# Fitting a minibinder to a putative phosphoglycerate mutase

A surface made largely of loops poses an awkward chemical problem: exposed backbone groups and charged side chains lie among nonpolar ones, and a binder must cover the nonpolar parts without leaving polar groups buried and unpaired. This site, on a putative phosphoglycerate mutase from Actinomycetes, was such a surface.

Target sequence: MRLLLLRHGQTPSNVGGILDAAYPGPGLTDLGHAQARAVPDALAGEDIAGIHVSRLLRTHETAAPLAAARGISPRLTEGIEEIRAGELQGRQDADAVRAYQGMHHRWSAGEFDDGVPGGESGQQFWDRWTAALRHISGLYAEGASVVVVSHGAAIRTFAAVAGGLGAASLAERPLFNTGLVTVVGSVESGWSVEDWEASPVGGEHLLSGTKHDVTADDRAEARA

Starting binder, a helical protein of 63 residues: MSEYEKAYKDPRLLVEAMREYAKKRGGSLEKYKNFARDDIELFDLSEERKELWKEVLKELEKE

Modelled complex:
């Protein structure tokens, strides 16, 4: 099957450079809504069998225009939430950002039992993601295309690990709000990255320009 | 049970989180009421999740 892993639209936490993985999360900014409204036309060539959203509300707002255009009720799916920030939740300083981003790099280097205090390990992240994908795969025919609206760090880390891209490629593969990573395969055969559209699928005019989106790009600037 | 899982299943903890986000982000509780209404109407949710949203709406409307 094909999974269209869509990052949610811009939130105030993305603008502020805030590590924000807590439930329920903020909604979208005005730019975030513009990004979400452009998704239906950008995906017009895709034969979408279903739409899945995480428990975090920004994914619901992002999915809503596509859901309306296609007449598809999105499914709330546990396990596709952002990588938990633990004690780093709500921080925006350089030390917190480096710790959060460095955790994903260490997972790719085989330190999969590592995690931030109060957060999750790489193994816990992988187990919940793969369980969610198994659940999603059971709902559709082989070869179906399914949209999964999820989060920047979670999508980038999953795709890098599943695609065999390694930690070094995370630094070279940003994923901005409403960017899209397409993976193909199955739970049984594994997943391959078919396409990685870092920019908003609605067009480059929907790029914010903020330097502080710390889950989009490992080179984003932390706030002082 | 993690703090995340507790808030996910407890409407009072969820309302507290919503109030904190509205206060810190310049949002309003009316936006969160609209999210709950839209999720109930437009999304394929379990009956348990729908009942949780109804309880959240009830708590938010006590303001």
């Amino acid at each position: 099957m094909r999974l269209l892993l869509l990052r949610h639209g811009q939130t105030p936490s993305n603008v502020g450079g805030i590590l924000d993985a807590a439930y329920p999360g903020p909604g979208l900014t005005d730019l975030g809504h513009a990004q979400a409204r452009a998704v239906p036309d950008a995906l017009a060539g895709e034969d979408i069998a279903g739409i899945h959203v995480s428990r975090l509300l920004r994914t619901h707002e992002t999915a809503a225009p596509l859901a309306a255009a296609r007449g598809i009720s999105p499914r709330l799916t546990e396990g596709i939430e952002e990588i938990r920030a633990g004690e780093l939740q709500g921080r925006q300083d350089a030390d917190a950002v480096r710790a959060y981003q460095g955790m994903h790099h260490r997972w790719s280097a085989g330190e999969f039992d590592d995690g931030v205090p109060g957060g999750e390990s790489g193994q816990q992240f992988w187990d919940r993601w793969t369980a969610a994908l198994r659940h999603i795969s059971g709902l559709y025919a082989e070869g179906a295309s399914v949209v999964v609206v999820s989060h920047g760090a979670a999508i980038r880390t999953f795709a890098a690990v599943a695609g065999g891209l390694g930690a070094a490629s995370l630094a070279e593969r940003p994923l901005f709000n409403t960017g899209l990573v397409t993976v193909v395969g199955s739970v049984e055969s594994g997943w391959s990255v078919e396409d990685w559209e870092a920019s908003p699928v609605g067009g480059e005019h929907l790029l914010s320009g903020t330097k502080h989106d710390v889950t989009a790009d490992d080179r984003a600037e932390a706030r002082a | 049970m993690s703090e995340y899982e507790k808030a996910y299943k407890d409407p009072r903890l969820l309302v507290e989180a919503m109030r904190e986000y509205a206060k810190k982000r310049g949002g309003s509780l009316e936006k969160y009421k609209n999210f709950a209404r839209d999720d109930i109407e437009l999304f394929d949710l379990s009956e348990e999740r729908k009942e949780l949203w109804k309880e959240v709406l009830k708590e938010l409307e006590k303001e």

Every structure and binding outcome here came from computation rather than experiment. Each mutant was made from the current lead, initially the starting binder, and compared with it. Substitutions always refer to the binder, and the residues named as contact partners belong to the target.

Mutant 1. Tyr21Arg replaced a helix 2 tyrosine that hydrogen-bonded to target Asp20 and lay against Pro24, Gly25 and Pro26. Following this substitution, the binder was predicted to bind less tightly, and the starting design remained the lead. The mutant could not be placed reliably on the target. Arginine can pair with aspartate, but probably could not replace a flat ring resting on this loop.

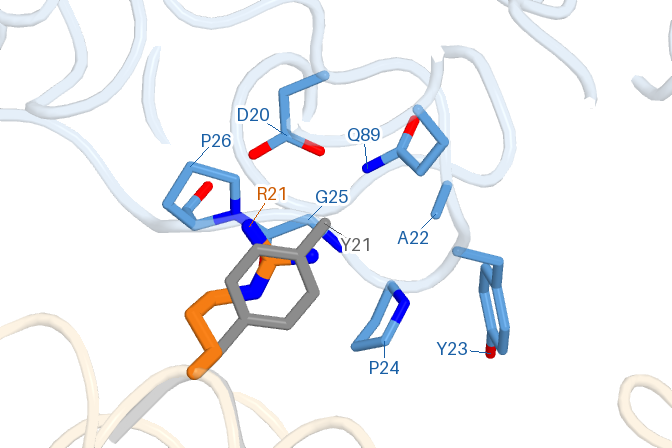
Tyr21Arg laid onto the earlier pose near target Asp20, Pro24, Gly25 and Pro26, with the old side chain gray, the new one orange and target residues blue. In every panel, a dashed line is a polar contact in that particular model; some don't hold up in repeat predictions, and the text doesn't count them.

Mutant 2. Tyr4Arg/Tyr21Asn changed the same tyrosine along with one in helix 1 that touched target Tyr23, Arg55, Leu56 and Glu81. In the model, the pair seemed unfavorable to binding, and it was dropped. No dependable pose emerged. Lost aromatic packing was a plausible cause, though neither substitution could be blamed separately.

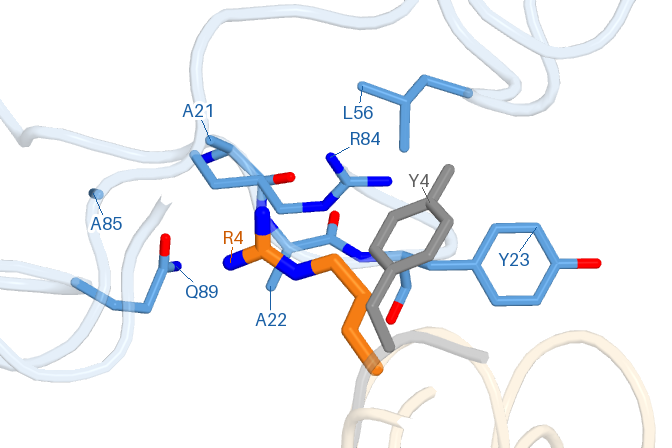
Tyr4Arg laid onto the earlier pose near target Tyr23, Leu56 and Arg84.

Mutant 3. Tyr8Met/Phe35Met replaced a helix 1 ring touching target Tyr23 and Arg55 and a helix 3 ring touching Leu57. With the binder so modified, its predicted affinity held roughly steady, and the lead was unchanged. Methionine may have supplied enough nonpolar bulk, but the pose was too uncertain to tell.

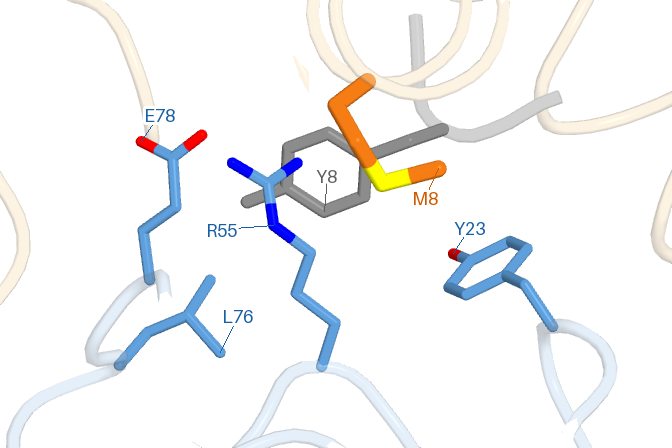
Tyr8Met beside target Tyr23, Arg55, Leu76 and Glu78.

Mutant 4. Tyr32Leu altered a helix 3 residue that hydrogen-bonded to the backbone of target Gly25 and rested on Leu57. The model suggested lower affinity than before, so the tyrosine stayed. Leucine's contacts could not be established, but it lacks both the ring and the hydroxyl, and either loss could have mattered.

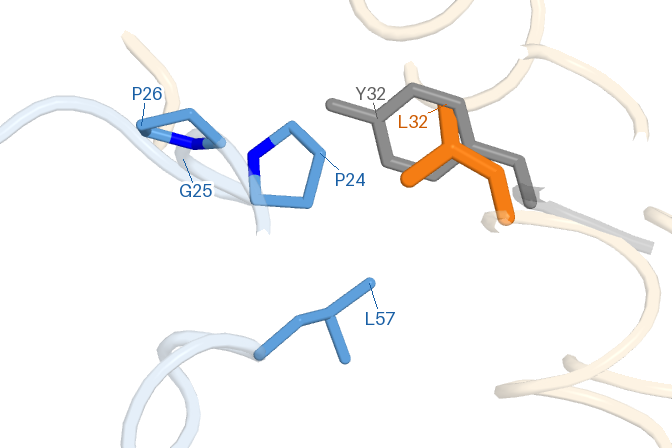
Tyr32Leu laid onto the earlier pose near target Gly25 and Leu57.

Mutant 5. Ala7Val/Phe35Gly enlarged a helix 1 residue that grazed target Tyr23 and removed the side chain lying against Leu57. Following these substitutions, weaker binding was predicted, and neither was kept. There was no trustworthy pose. Glycine offers little packing and tends to destabilize helices, although the valine may also have contributed.

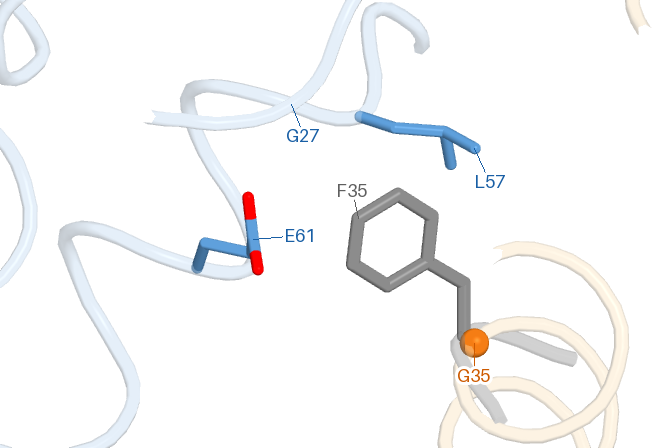
Phe35Gly laid onto the earlier pose near target Gly27, Leu57 and Glu61.

Mutant 6. Asp39Leu/Glu59Ile replaced a helix 3 aspartate hydrogen-bonded to target His60 and a helix 4 glutamate with no lasting target contact. Placed in the current lead, the pair seemed favorable to predicted binding, and this mutant became the lead. Leu39 packed against His60, Ile59 stayed off the interface, and binder Lys31 gained a salt bridge to Glu61. Nonpolar contact may have suited the histidine ring, but the substitutions were not tested separately.

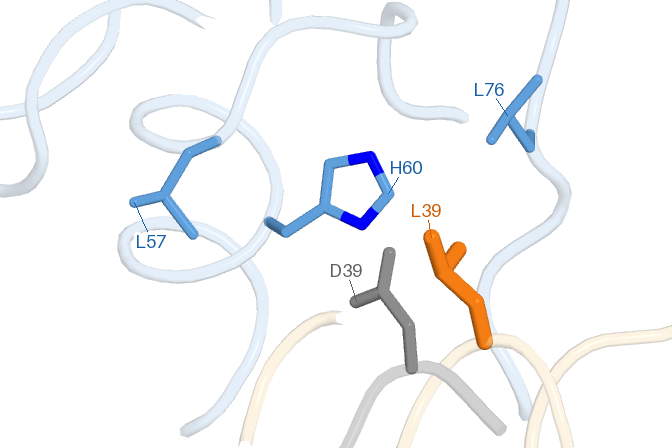
Asp39Leu beside target Leu57, His60 and Leu76.

Mutant 7. Phe35Met/Asp44Glu changed the ring now touching target Leu57 and His60 and a loop aspartate salt-bridged to Arg75. Through these substitutions, computed affinity rose sharply, and both were carried forward. Met35 kept the ring's partners, while Glu44 lay against Arg75 and made a backbone-to-backbone hydrogen bond with Pro74. Binder Leu39 also reached Leu76. More flexible side chains may have let this region settle, though such modest contact changes did not fully explain the gain.

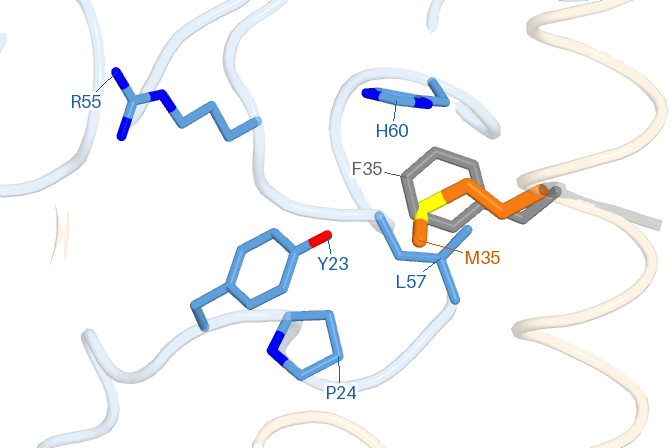
Phe35Met beside target Pro24, Leu57 and His60.

Mutant 8. Arg25Leu/Phe43Lys altered two loop residues: the arginine touched target Ile18, and the phenylalanine nestled among Val53, His60, Pro74, Arg75 and Leu76. The model suggested far lower affinity, and the lead stood. Leu25 moved against Pro12 and Pro26, whereas Lys43 found no lasting partner. Vacating the phenylalanine's niche, where a charge would be costly to bury, was the likelier cause, although position 25 could have shared the blame.

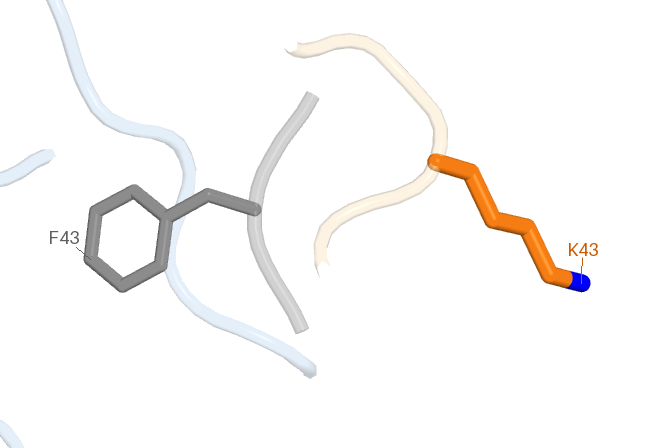
Phe43Lys, with the old binder laid onto the new pose and no target residue near enough to draw.

Mutant 9. Phe43Val exchanged that same ring, on its own, for a small nonpolar side chain. Following this substitution, the binder was expected to bind far less tightly, so phenylalanine was retained. No reliable pose was found. Hydrophobicity alone appeared insufficient, probably because valine could not span the space between target Val53, His60 and Pro74.

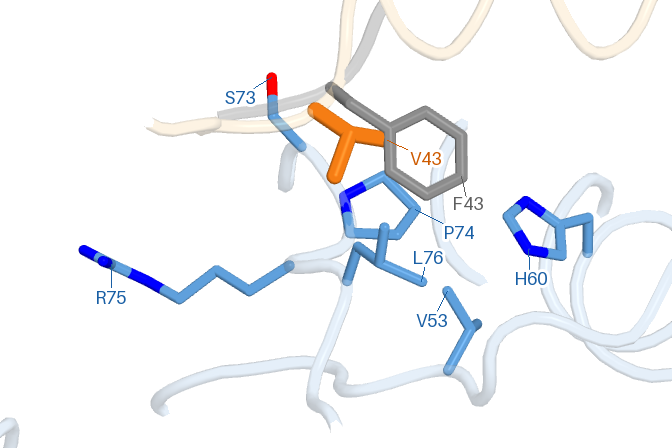
Phe43Val among target Val53, His60, Pro74, Arg75 and Leu76.

Mutant 10. Tyr4Asp put an acid in place of the helix 1 ring then touching target Tyr23 and Arg55. It seemed favorable to modelled binding and joined the lead. Asp4 contacted Ala22 and Tyr23 and hydrogen-bonded to the Tyr23 backbone. Binder Glu5 gained a salt bridge to Arg55, and binder Ala7 and Tyr8 settled against Tyr23. The shorter side chain may have let the whole helix sit more snugly.

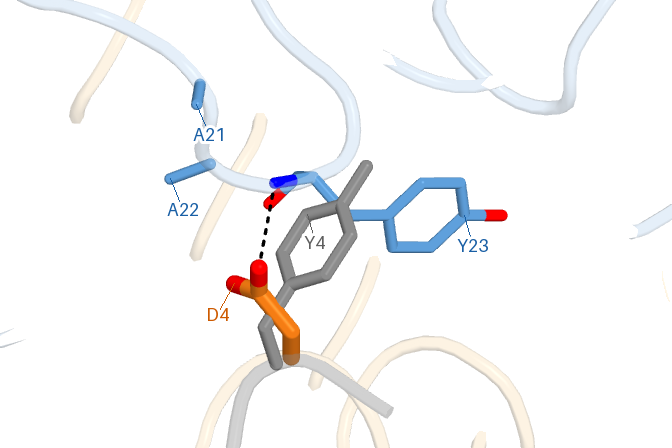
Tyr4Asp near target Ala21, Ala22 and Tyr23, with the old binder laid onto the new pose.

Mutant 11. Tyr8Lys replaced a helix 1 ring that touched target Tyr23 and Arg55 and hydrogen-bonded to Glu78. With this modification, predicted affinity fell, and the lead kept its tyrosine. Lys8 lay against the like-charged Arg55, and binder Asp4 lost its hold on Ala22 and Tyr23. Repulsion was a reasonable explanation, especially as uncharged methionine had been tolerated here as part of mutant 3.

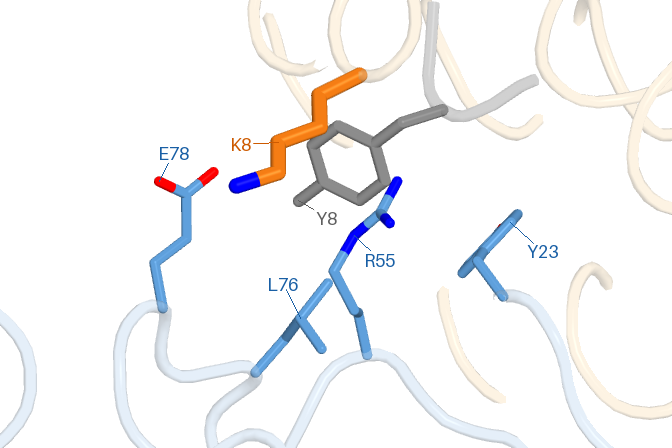
Tyr8Lys beside target Tyr23, Arg55 and Glu78.

Mutant 12. Ala17Tyr enlarged a helix 2 residue that only brushed target Tyr23 and Pro24. The model suggested that affinity remained about where it was, and the substitution was not adopted. Tyr17 still only skimmed Tyr23, so the added ring apparently found little to grip.

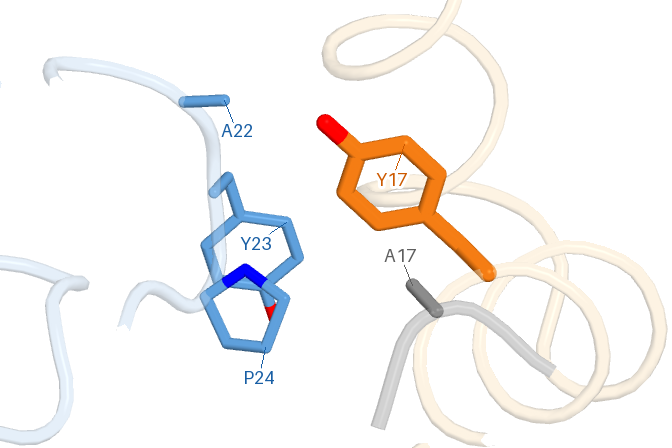
Ala17Tyr near target Ala22, Tyr23 and Pro24.

Mutant 13. Leu42Lys/Arg49Gln changed a helix 3 residue whose backbone hydrogen-bonded to target Ser73 and a helix 4 residue in faint contact with Tyr23. Following these substitutions, the binder was predicted to bind about as tightly as the current lead, which stayed. Lys42 preserved the bond, as a main-chain interaction readily allows. Gln49 hydrogen-bonded to the Leu76 backbone, but binder Asp4 lost contact with Ala22 and Tyr23, so gains and losses may have cancelled.

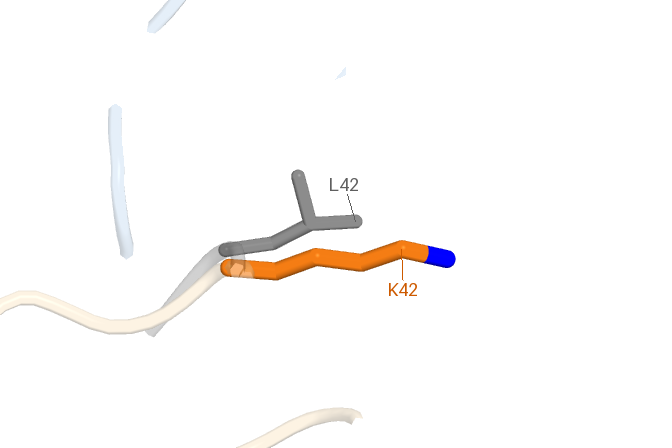
Leu42Lys, with no target residue near enough to draw.

Mutant 14. Asp38Asn/Trp53Phe altered a helix 3 acid with no persistent target contact and a helix 4 ring that grazed target Tyr23. In the current lead, the pair seemed favorable to computed binding, and both were kept. Asn38 remained off the interface and Phe53 at its edge, while binder Met35 gained contact with Pro24. The new residues' own contacts did not explain the improvement.

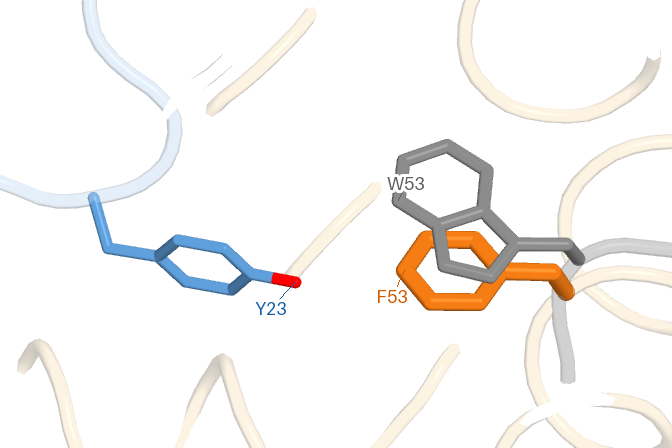
Trp53Phe near target Tyr23.

Mutant 15. Glu44Asp shortened the loop residue that now touched target Ser73, salt-bridged to Arg75 and paired its backbone with those of Pro74 and Leu76. Through this reversion, predicted affinity held about steady, and glutamate stayed. Asp44 kept the backbone bonds and the salt bridge, suggesting that side-chain length mattered little in this lead.

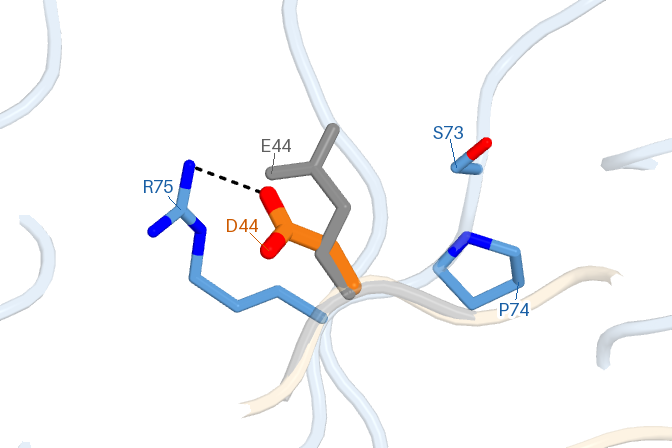
Glu44Asp beside target Ser73, Pro74 and Arg75.

Mutant 16. Asp4Tyr/Arg25Ile replaced the aspartate, which engaged target Ala22 and Tyr23 and now salt-bridged to Arg84, and the loop arginine resting on Ile18. The model suggested that this left affinity lower, and the mutant was set aside. Tyr4 hydrogen-bonded to the Ala21 backbone and spread over Ala22, Tyr23, Arg55, Leu56 and Glu81, while Ile25 touched Pro12. Broader packing may not have repaid the lost salt bridge, though the isoleucine's effect could not be separated.

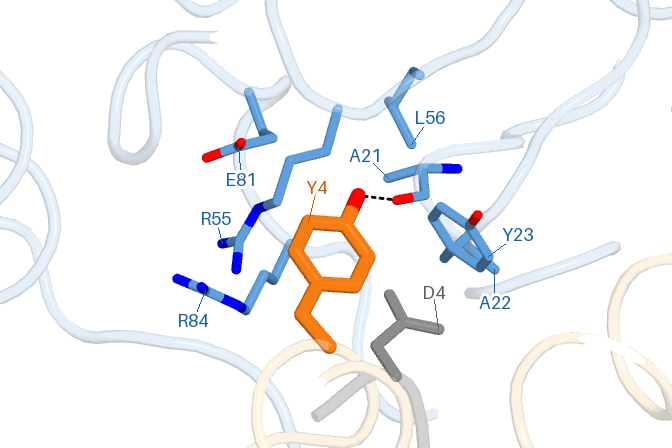
Asp4Tyr among target Ala21, Tyr23, Arg55 and Arg84.

Mutant 17. Lys31Val/Met35Phe changed two helix 3 residues. The lysine touched target Gly27, hydrogen-bonded to His33 and salt-bridged to Glu61, while the methionine covered Pro24, Leu57 and His60. Following these substitutions, predicted binding was about as tight as before, and the lead was unchanged. Phe35 kept the same partners, but Val31 scarcely reached Leu57 and Glu61. The lysine's polar contacts may have been worth little, as is common where water competes for them.

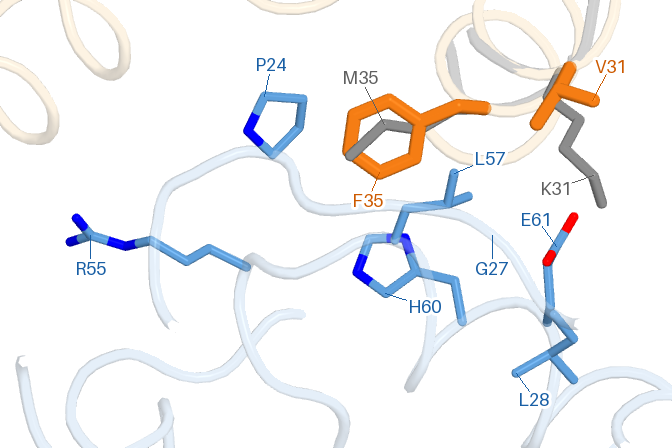
Lys31Val/Met35Phe near target Pro24, Gly27, Leu57, His60 and Glu61.

Mutant 18. Asp4Phe/Leu14Ile replaced the acid bonded to target Arg84 and the Tyr23 backbone, along with a helix 2 leucine lying on Tyr23 and Pro24. The pair seemed unfavorable to modelled binding and was discarded. Phe4 touched Tyr23 and Arg55, with a hydrogen bond from its backbone to the latter, and Ile14 touched only Tyr23. Binder Glu5 lost its salt bridges to Arg55 and Arg84. Disrupted charge pairing, reduced packing at position 14, or both could have been responsible.

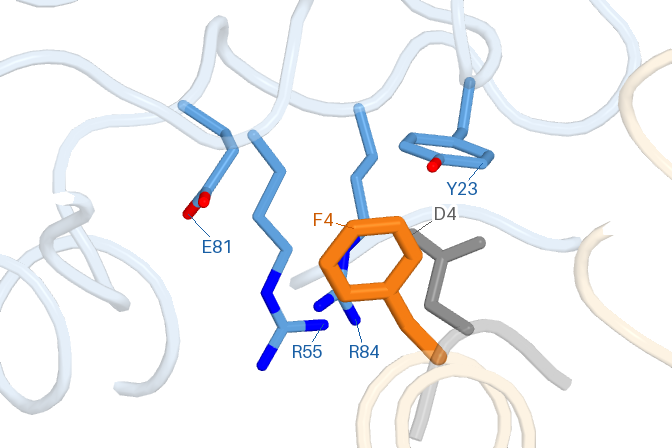
Asp4Phe near target Tyr23, Arg55 and Arg84, with the old binder laid onto the new pose.

The best design overall was mutant 14, which carried Tyr4Asp/Phe35Met/Asp38Asn/Asp39Leu/Asp44Glu/Trp53Phe/Glu59Ile. It was predicted to bind far better than the starting design, with a confidently modelled interface.

Final sequence: MSEDEKAYKDPRLLVEAMREYAKKRGGSLEKYKNMARNLIELFELSEERKELFKEVLKILEKE

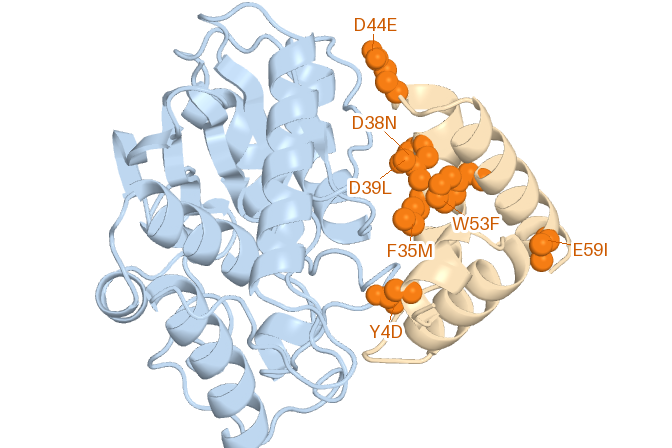
The final complex, with the target pale blue, the binder pale orange and side chains that differ from the start as orange spheres.

For this target, the predictions favored a large aromatic side chain at binder position 43, seated against target Val53, His60 and Pro74, and tyrosines at binder positions 21 and 32, combining packing with hydrogen bonds along the target loop from Asp20 to Pro26. In helix 1 they favored a small acid at position 4, which with Glu5 faced the target's Arg55 and Arg84 patch, and tyrosine over lysine at position 8. Near target Leu57 and His60, methionine or phenylalanine served at binder position 35, and leucine at 39 arrived in a favorable pair. Either acid served at position 44, whose backbone paired with the target's.

The predictions argued against shrinking position 43, putting arginine at 21 or leucine at 32, and placing a positive charge beside target Arg55. Lysine at 43 and glycine at 35 also looked worth avoiding, though each was tested only in a pair. Aromatic bulk was favored selectively: it appeared vital at position 43, added little at 17, and did less well than aspartate at 4.